Interviewer: The target is a TA system toxin of the CbtA family, from Enterobacteriaceae.

Target sequence: MTEEQHHWQTVAGVLLSRHYGLTLNDTDLCEEVCVITMQEAGLRPYEAINDLAEKFDLERIDVNDYQQLSPPISLAHELRVLRELASH

Starting antibody Fv, numbered sequentially along each chain: VH: EVQLVESGGGLVQPGGSLRLSCAASGFTPRIYSDHWVRQAPGKGLEWVASIRTHNGNTYYADSVKGRFTISADTSKNTAYLQMNSLRAEDTAVYYCARRQLGRSKAYWGQGTLVTVSS VL: DIQMTQSPSSLSASVGDRVTITCRASQSILFELAWYQQKPGKAPKLLIYSAAVLQSGVPSRFSGSRSGTDFTLTISSLQPEDFATYYCQQLDSIPTTFGQGTKVEIK

Here is the predicted structure of the unmutated complex.
């Protein structure tokens, strides 16, 4: 994988862990061909995670009881991860 | 090493019932789906039923709806297929398969033979 | 439901031949396709998952590829132990459907 594809995968891994408590190895996103396929399809990391969560009815772990059950994550969640990774 | 072992197959008369079991070992993911796939003698593979263990949702092939029930006991790491009102066309080797949620990779058992004959 | 059209239904080949088997999905399944080998009286054996990832312990003469909704299993140099029936399976959605199979026979 290219550096850009590794970065895409790293961001997806953080989103999986933070919002769903899963690892890359719990999903096909641990596989190079799958990362490349999704990136080439024009999917951003947060969009790929939302597709996975919708497909398998995954439940968010970072929302309180007063919110909509398992709302999708957004570009804002991804941008926060990007800022954190860039801050060193 | 992940292992799936089916049991409960046998010879049964039309209209009879059988309960198949699929015991898993060496599988650590907590979120997964279990599947039953059958193969009639000399025929291809046919999906029969699936269960998503995190939400309990079940799915059935049209040919078995209303007659077969898939279930799981996650505490025993075991899936079941209750087969009622069996017909001759249900004669097949029944395989269980387990798929970690989010993966396009499945683990398979060795199969158990079900023969429906008078 | 997603239909998997597998071709050919059978083929005859000699040891050392390059063998190609194709599955076409009725809609996009991205990379969510597996290939299996099955010998008489045995359970299906996983060869390829995620369209192109070789399962551990499977010989490198087996490979998978994707072009849109067309998926290909290739055996680069057929060996005596490769005479079997091969199946594709889509795992994008339930029902997870199979191709009808391809029987590879000795010529």
């Amino acid at each position: 994988m290219t550096e850009e594809q590794h970065h895409w995968q790293t961001v997806a891994g953080v989103l999986l862990s933070r919002h769903y408590g899963l690892t890359l190895n719990d999903t096909d996103l641990c596989e190079e061909v799958c990362v490349i396929t999704m990136q080439e399809a024009g999917l951003r990391p947060y969009e790929a995670i939302n597709d996975l969560a919708e497909k398998f009815d995954l439940e968010r772990i970072d929302v309180n009881d007063y919110q909509q059950l398992s709302p999708p994550i957004s570009l804002a969640h991804e941008l926060r991860v990007l800022r954190e990774l860039a801050s060193h | 090493e992940v292992q799936l072992v089916e049991s409960g197959g046998g010879l049964v008369q039309p209209g009879g019932s059988l309960r198949l079991s699929c015991a898993a070992s060496g599988f650590t993911p907590r979120i997964y789906s279990d599947h039953w796939v059958r193969q009639a003698p000399g025929k291809g593979l046919e999906w029969v039923a699936s269960i998503r263990t995190h939400n309990g949702n079940t799915y059935y092939a049209d040919s078995v709806k209303g007659r077969f029930t898939i279930s799981a006991d996650t505490s025993k790491n075991t899936a079941y297929l209750q087969m009622n009102s069996l017909r001759a066309e249900d004669t097949a080797v029944y395989y269980c398969a387990r798929r970690q949620l989010g993966r396009s990779k499945a683990y398979w058992g060795q199969g158990t033979l079900v023969t429906v004959s008078s | 439901d997603i239909q998997m059209t597998q071709s050919p239904s059978s083929l005859s080949a000699s040891v050392g031949d390059r063998v190609t088997i194709t599955c076409r999905a009725s809609q996009s399944i991205l990379f969510e396709l597996a290939w299996y080998q099955q010998k008489p009286g045995k359970a299906p054996k996983l060869l390829i998952y995620s369209a192109a990832v070789l399962q551990s312990g499977v010989p490198s003469r087996f490979s998978g590829s994707r072009s849109g909704t067309d998926f290909t299993l290739t055996i680069s140099s057929l060996q005596p132990e490769d005479f079997a029936t091969y199946y594709c399976q889509q795992l994008d959605s339930i029902p997870t459907t199979f191709g009808q199979g391809t029987k590879v026979e000795i010529k």

Designer: All structures and binding outcomes here are computer predictions, not measurements.

Interviewer: The first trial changes heavy H to G at position 54, heavy Q to R at position 100 and light L to I at position 30. What happens?

Designer: Heavy H54 hydrogen-bonds to target F56 and D57, heavy Q100 to target N25 and D26, and light L30 touches target T37. Predicted binding is about level, so the starting design remains the parent. Arginine forms a salt bridge with target D26 and isoleucine meets target M38, perhaps offsetting the lost histidine bonds.

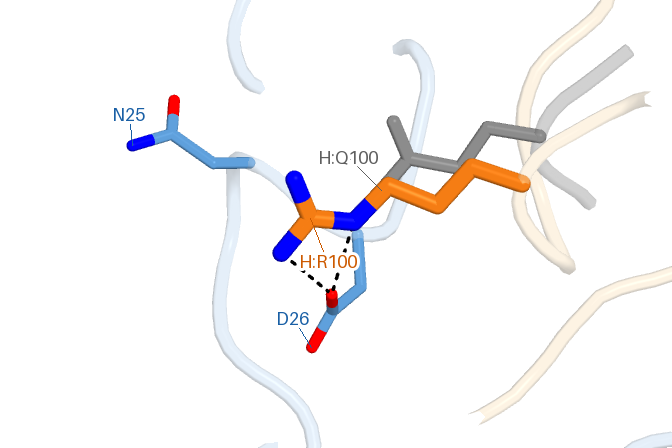
Heavy Q to R at position 100, old side chain gray and new orange, with target N25 and D26 in blue. These views use one predicted model apiece and draw its polar contacts as dashes; the discussion ignores those that don't recur across predictions.

Interviewer: What about heavy G to F at position 102, R to M at 103 and S to D at 104?

Designer: All three originals contact target D28, and arginine also pairs with target E31. The predicted effect is negative. The pose shifts: phenylalanine reaches target M38 and L52, methionine lies against target C34, and aspartate finds no steady partner. The lost positive charge may matter beside this acidic patch.

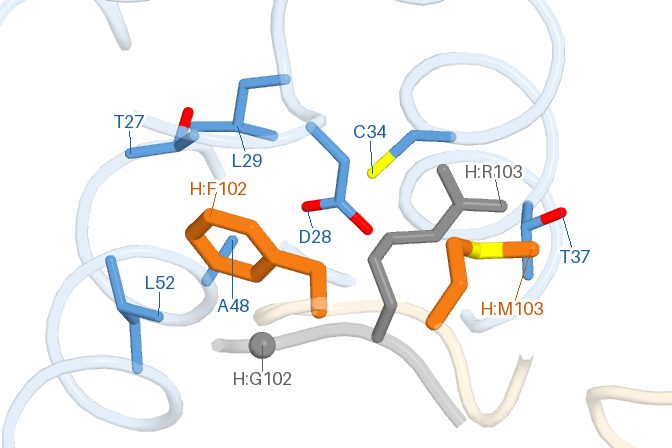
Heavy G to F at position 102 and R to M at 103, old binder overlaid on the new pose, near target D28, C34 and L52.

Interviewer: And heavy G to L at position 102, heavy R to K at 103 and light I to P at 94?

Designer: Glycine bonds backbone to backbone with target D28, arginine pairs with target D28 and E31, and isoleucine has no steady contact. This design is predicted to bind more tightly and becomes the parent. Leucine keeps the backbone bond and nestles against target T27, F56 and L58, which plausibly outweighs the salt bridges that lysine gives up. Proline makes no lasting contact.

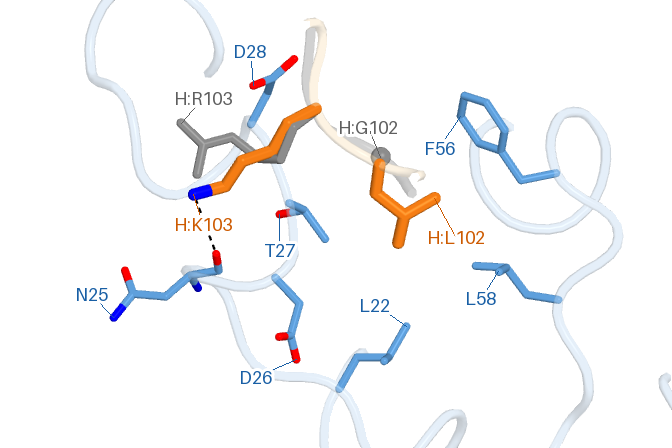
Heavy G to L at position 102 and R to K at 103, with target T27, D28, F56 and L58.

Interviewer: How about heavy R to K at position 52, with light F to I at 31 and Y to F at 49?

Designer: Arginine engages target K55, F56 and D57; phenylalanine covers target D28, C34, T37 and M38; tyrosine hydrogen-bonds to target E31. The variant is predicted to bind more weakly. Lysine keeps only its salt bridge to target D57, isoleucine trades target M38 for V33, and the tyrosine's bond disappears with its hydroxyl. Any of these could contribute.

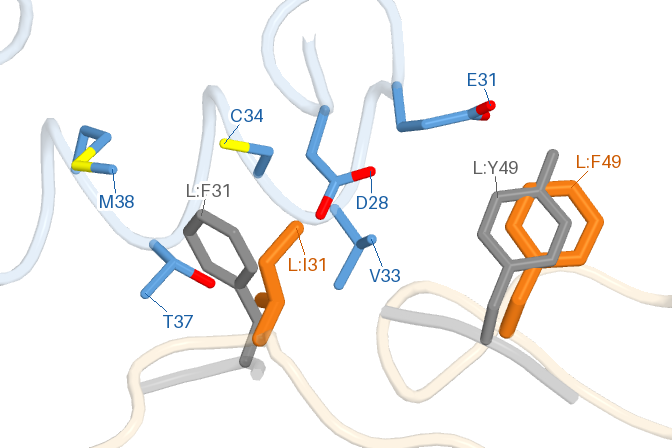
Light F to I at position 31 and Y to F at 49, near target E31, C34 and M38.

Interviewer: Suppose the light chain takes F to L at position 31, Y to F at 49 and V to W at 53?

Designer: Light F31 lies on the target helix bearing M38, while light Y49 and V53 meet target E31. The predicted effect is strongly negative. Tryptophan adds target V33, but the M38 contact and E31 hydrogen bond vanish again, and light L30 leaves target T37. Extra bulk apparently cannot compensate.

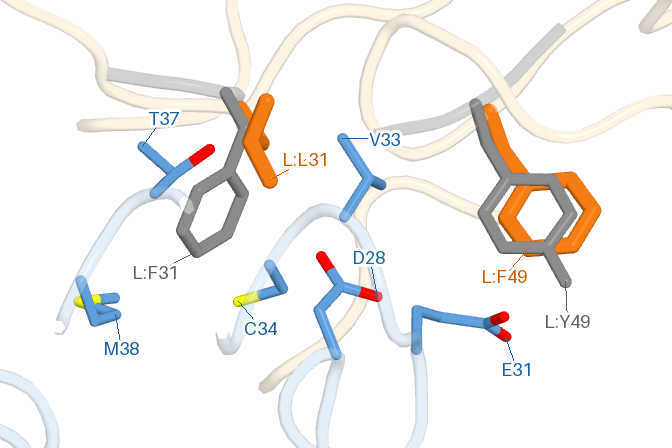
Light F to L at position 31 and Y to F at 49, beside target E31, T37 and M38.

Interviewer: What follows from heavy H to Y at position 54, L to I at 101 and L to W at 102?

Designer: All three parent residues contact target F56. The replacements are predicted to weaken binding. Each still reaches that residue, and tryptophan adds target L16, L22, L52 and A53. The contacts alone do not explain the decline.

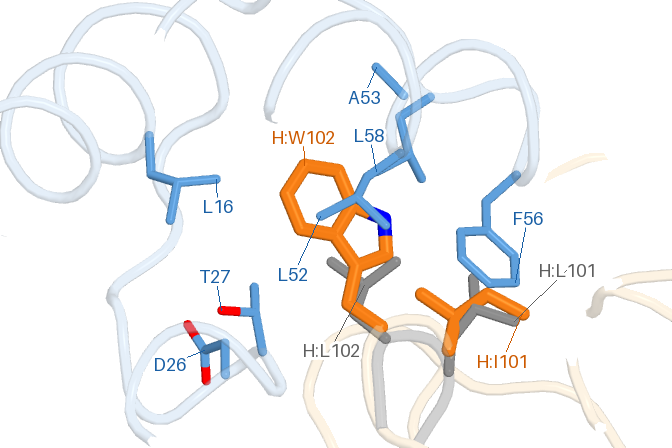
Heavy L to I at position 101 and L to W at 102, with target L16, L52 and F56.

Interviewer: Take heavy R to Y at position 30, Y to N at 59 and S to Y at 104.

Designer: The first two only graze target G21 and D57, respectively; the serine's backbone bonds to target D28. This variant is predicted to bind much more weakly. Heavy Y30 skims target L22, heavy N59 loses contact, and heavy Y104 keeps the bond while pressing against target D28 and F56. That last site may suit only small side chains.

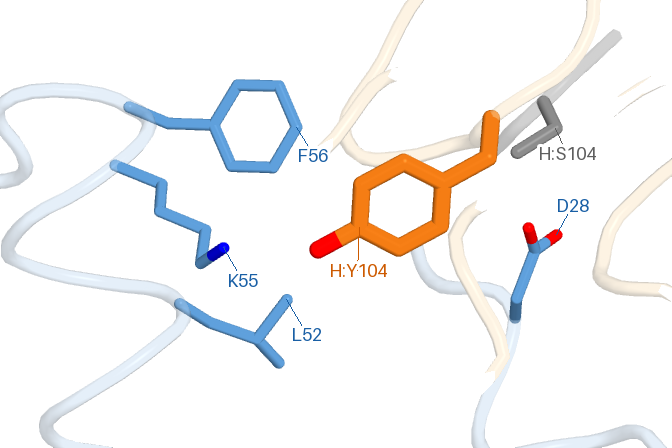
Heavy S to Y at position 104, near target D28 and F56.

Interviewer: What do light E to Y at position 32 and L to F at 33 do?

Designer: In the parent, glutamate sits near target D28, another negative charge, and leucine has no steady contact. The predicted effect is positive, and both replacements carry forward. Tyrosine rests on target K55 and F56, probably exchanging repulsion for useful packing. Light F33 stays off the target, though an indirect effect is possible.

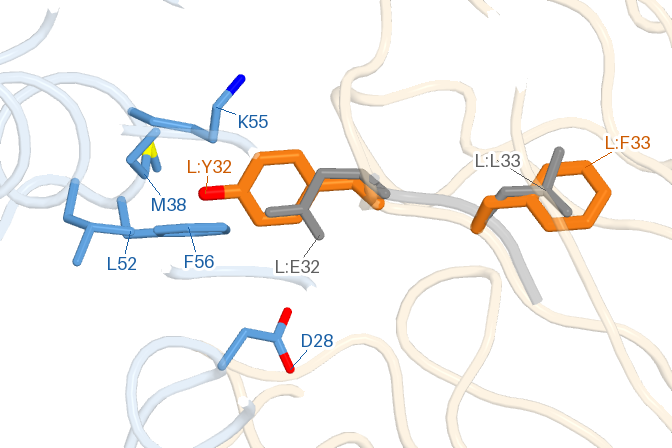
Light E to Y at position 32 and L to F at 33, with target D28, K55 and F56.

Interviewer: And heavy Q to W at position 100, heavy S to T at 104 and light Y to W at 32?

Designer: Glutamine now just brushes target N25, and serine target D28; tyrosine lies against target K55 and F56. The result is predicted to bind more tightly and becomes the parent. Light W32 extends to target L52, and heavy T104 bonds to target D28 through both backbone and side chain. Either could help; heavy W100 has no stable contact.

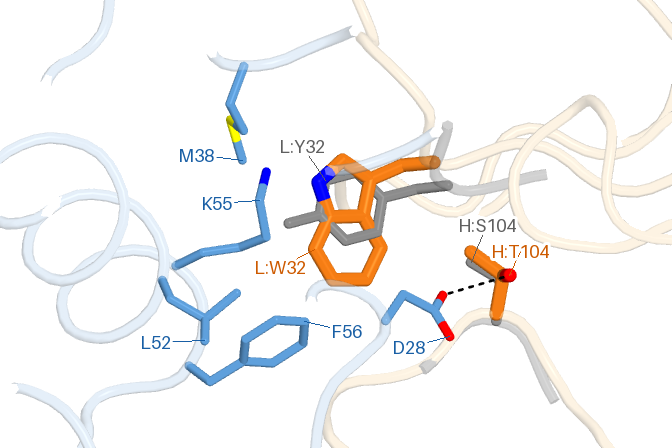
Light Y to W at position 32 and heavy S to T at 104, beside target D28, L52, K55 and F56.

Interviewer: How do heavy L to Y at position 101, L to I at 102 and T to R at 104 fare?

Designer: Both leucines touch target F56, and heavy L102 and T104 hydrogen-bond to target D28. The predicted effect is sharply negative. Tyrosine and arginine contact target F56, but isoleucine leaves it, and those bonds to D28 disappear. The loop probably loses an anchor.

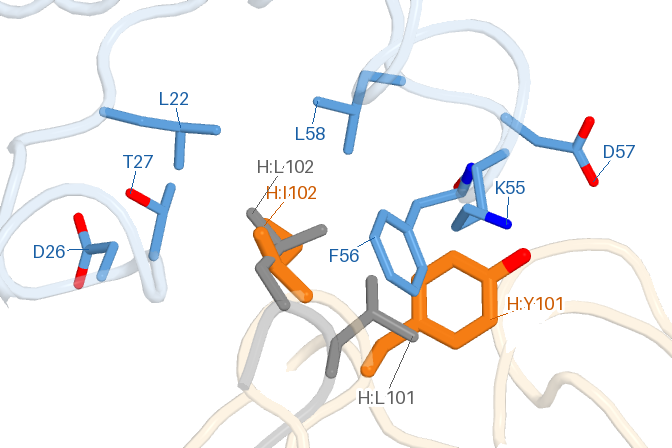
Heavy L to Y at position 101 and L to I at 102, near target T27, F56 and L58.

Interviewer: Consider heavy I to L at position 31, heavy N to D at 57 and light L to M at 30.

Designer: Isoleucine grazes target L22, asparagine hydrogen-bonds to target D57, and light L30 touches target T37. Predicted binding hardly changes, so the parent stays. Methionine adds target M38, perhaps balancing the new aspartate's repulsion from target D57 and the loss of heavy R52's salt bridge.

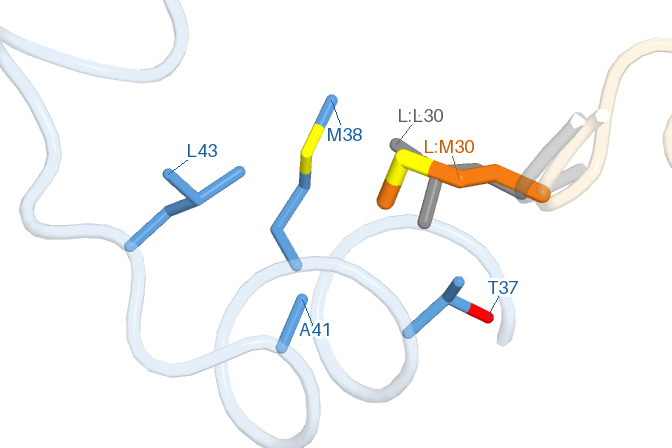
Light L to M at position 30, with target T37 and M38.

Interviewer: What about heavy L to N at position 102, heavy K to N at 103 and light V to H at 53?

Designer: Leucine sits among target T27, F56 and L58, lysine runs along target N25 to D28, and valine meets target E31. Binding is predicted to be far weaker. All three replacements form hydrogen bonds, but heavy N102 abandons the hydrophobic pair and heavy N103 loses lysine's packing. Polar bonds seem a poor substitute here.

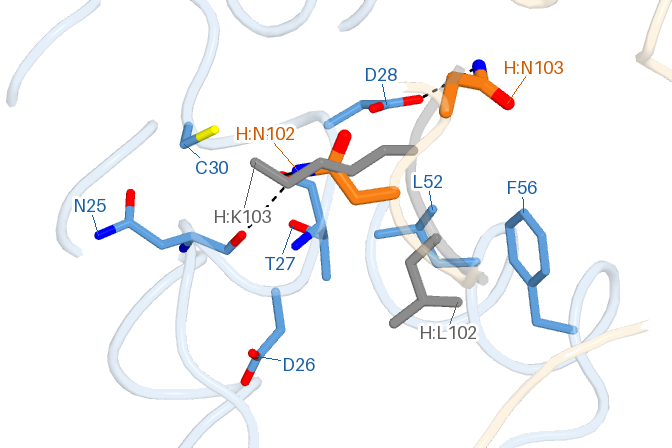
Heavy L to N at position 102 and K to N at 103, beside target N25, T27, D28 and F56.

Interviewer: And heavy L to I at position 102, heavy K to T at 103 and light L to V at 30?

Designer: The heavy pair contacts target T27 and D28, and light L30 target T37. The predicted effect is large and negative. Isoleucine keeps leucine's contacts and adds target L52, but threonine loses target N25 and D26, and valine scarcely reaches target T37. Shorter reach may be responsible, as may branching near the backbone.

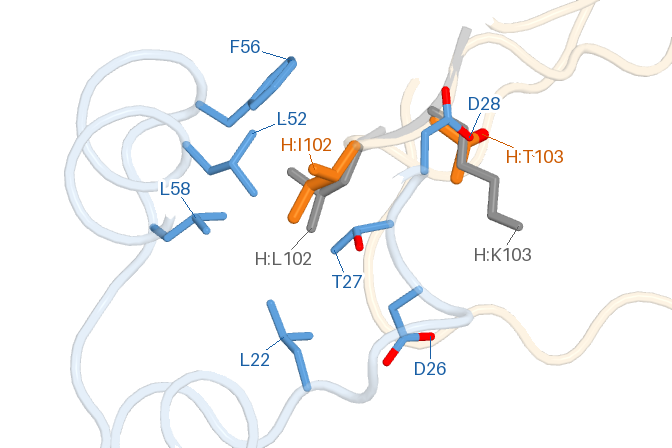
Heavy L to I at position 102 and K to T at 103, near target D26, T27 and L52.

Interviewer: What comes of heavy N to R at position 57, heavy R to V at 99 and light L to V at 30?

Designer: Asparagine bonds to target D57, arginine brushes target F56, and leucine rests on target T37. This design is predicted to bind more weakly. Heavy R57 gains a salt bridge to target D57, but both valines make little contact, and heavy T104 releases target D28. Those losses likely outweigh the gain.

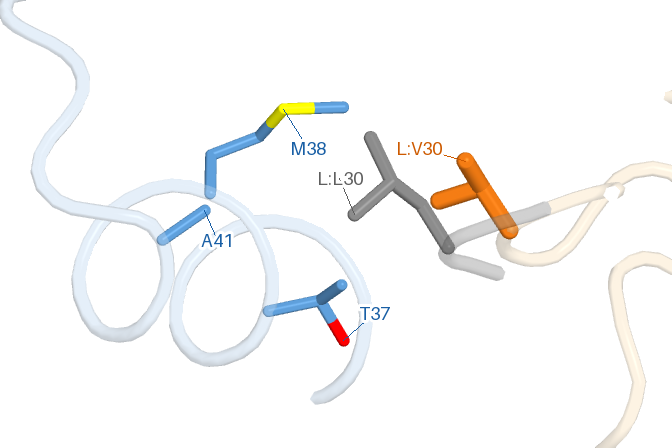
Light L to V at position 30, with target T37, M38 and A41.

Interviewer: How about heavy R to K at position 52, heavy L to P at 101 and light F to S at 31?

Designer: Both heavy residues touch target F56, while phenylalanine spans target D28, L29, C34, T37 and M38. The predicted effect is negative. Proline retains target F56, lysine loses it, and serine reaches only target T37, suggesting that too much nonpolar surface is left uncovered.

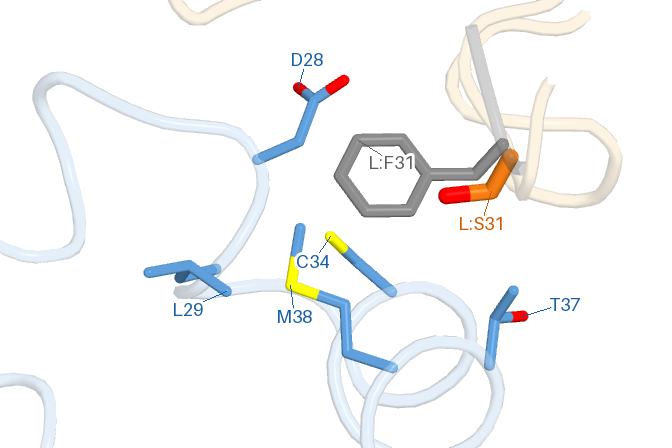
Light F to S at position 31, beside target C34, T37 and M38.

Interviewer: What happens with heavy H to G at position 54, heavy N to K at 55 and light W to D at 32?

Designer: Histidine bonds to the backbone of target F56, asparagine skims target F56 and D57, and tryptophan covers target L52, K55 and F56. The variant is predicted to bind far more weakly. Lysine pairs with target D57 and E59, and aspartate with target K55, but heavy R52 loses its salt bridge. Replacing the ring with a negative charge near target D28 is a likely cost.

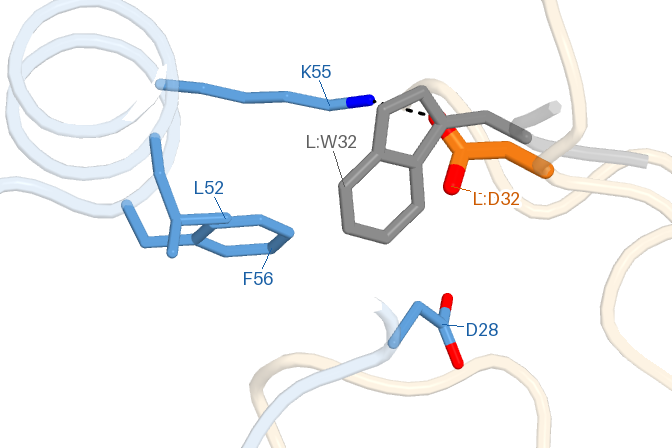
Light W to D at position 32, near target D28, L52, K55 and F56.

Interviewer: Which design comes out best overall?

Designer: The parent from the ninth trial: VH: EVQLVESGGGLVQPGGSLRLSCAASGFTPRIYSDHWVRQAPGKGLEWVASIRTHNGNTYYADSVKGRFTISADTSKNTAYLQMNSLRAEDTAVYYCARRWLLKTKAYWGQGTLVTVSS VL: DIQMTQSPSSLSASVGDRVTITCRASQSILFWFAWYQQKPGKAPKLLIYSAAVLQSGVPSRFSGSRSGTDFTLTISSLQPEDFATYYCQQLDSPPTTFGQGTKVEIK

It carries heavy W100, L102, K103 and T104 with light W32, F33 and P94, and is predicted to bind much more tightly than the start.

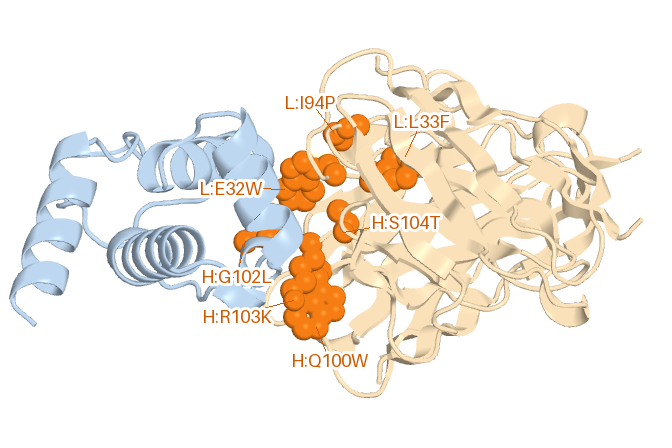
The final complex, target pale blue and binder pale orange, with side chains that differ from the start as orange spheres.

Interviewer: So what does this target want from a binder?

Designer: The predictions favor hydrophobic cover over target L52, F56 and L58, together with hydrogen bonds to target D28. That suggests leucine at heavy 102, long, positive lysine at heavy 103, a small hydroxyl side chain at heavy 104 and a large aromatic at light 32. Around these, they favor keeping light L30 and F31 against target T37, light Y49 bonded to target E31, and heavy R52 paired with target D57.

They disfavor an acid at light 32, smaller residues at light 31, bulk at heavy 104, and aromatic, polar or beta-branched replacements at heavy 102. Because the replacements come in groups, each individual preference remains an inference.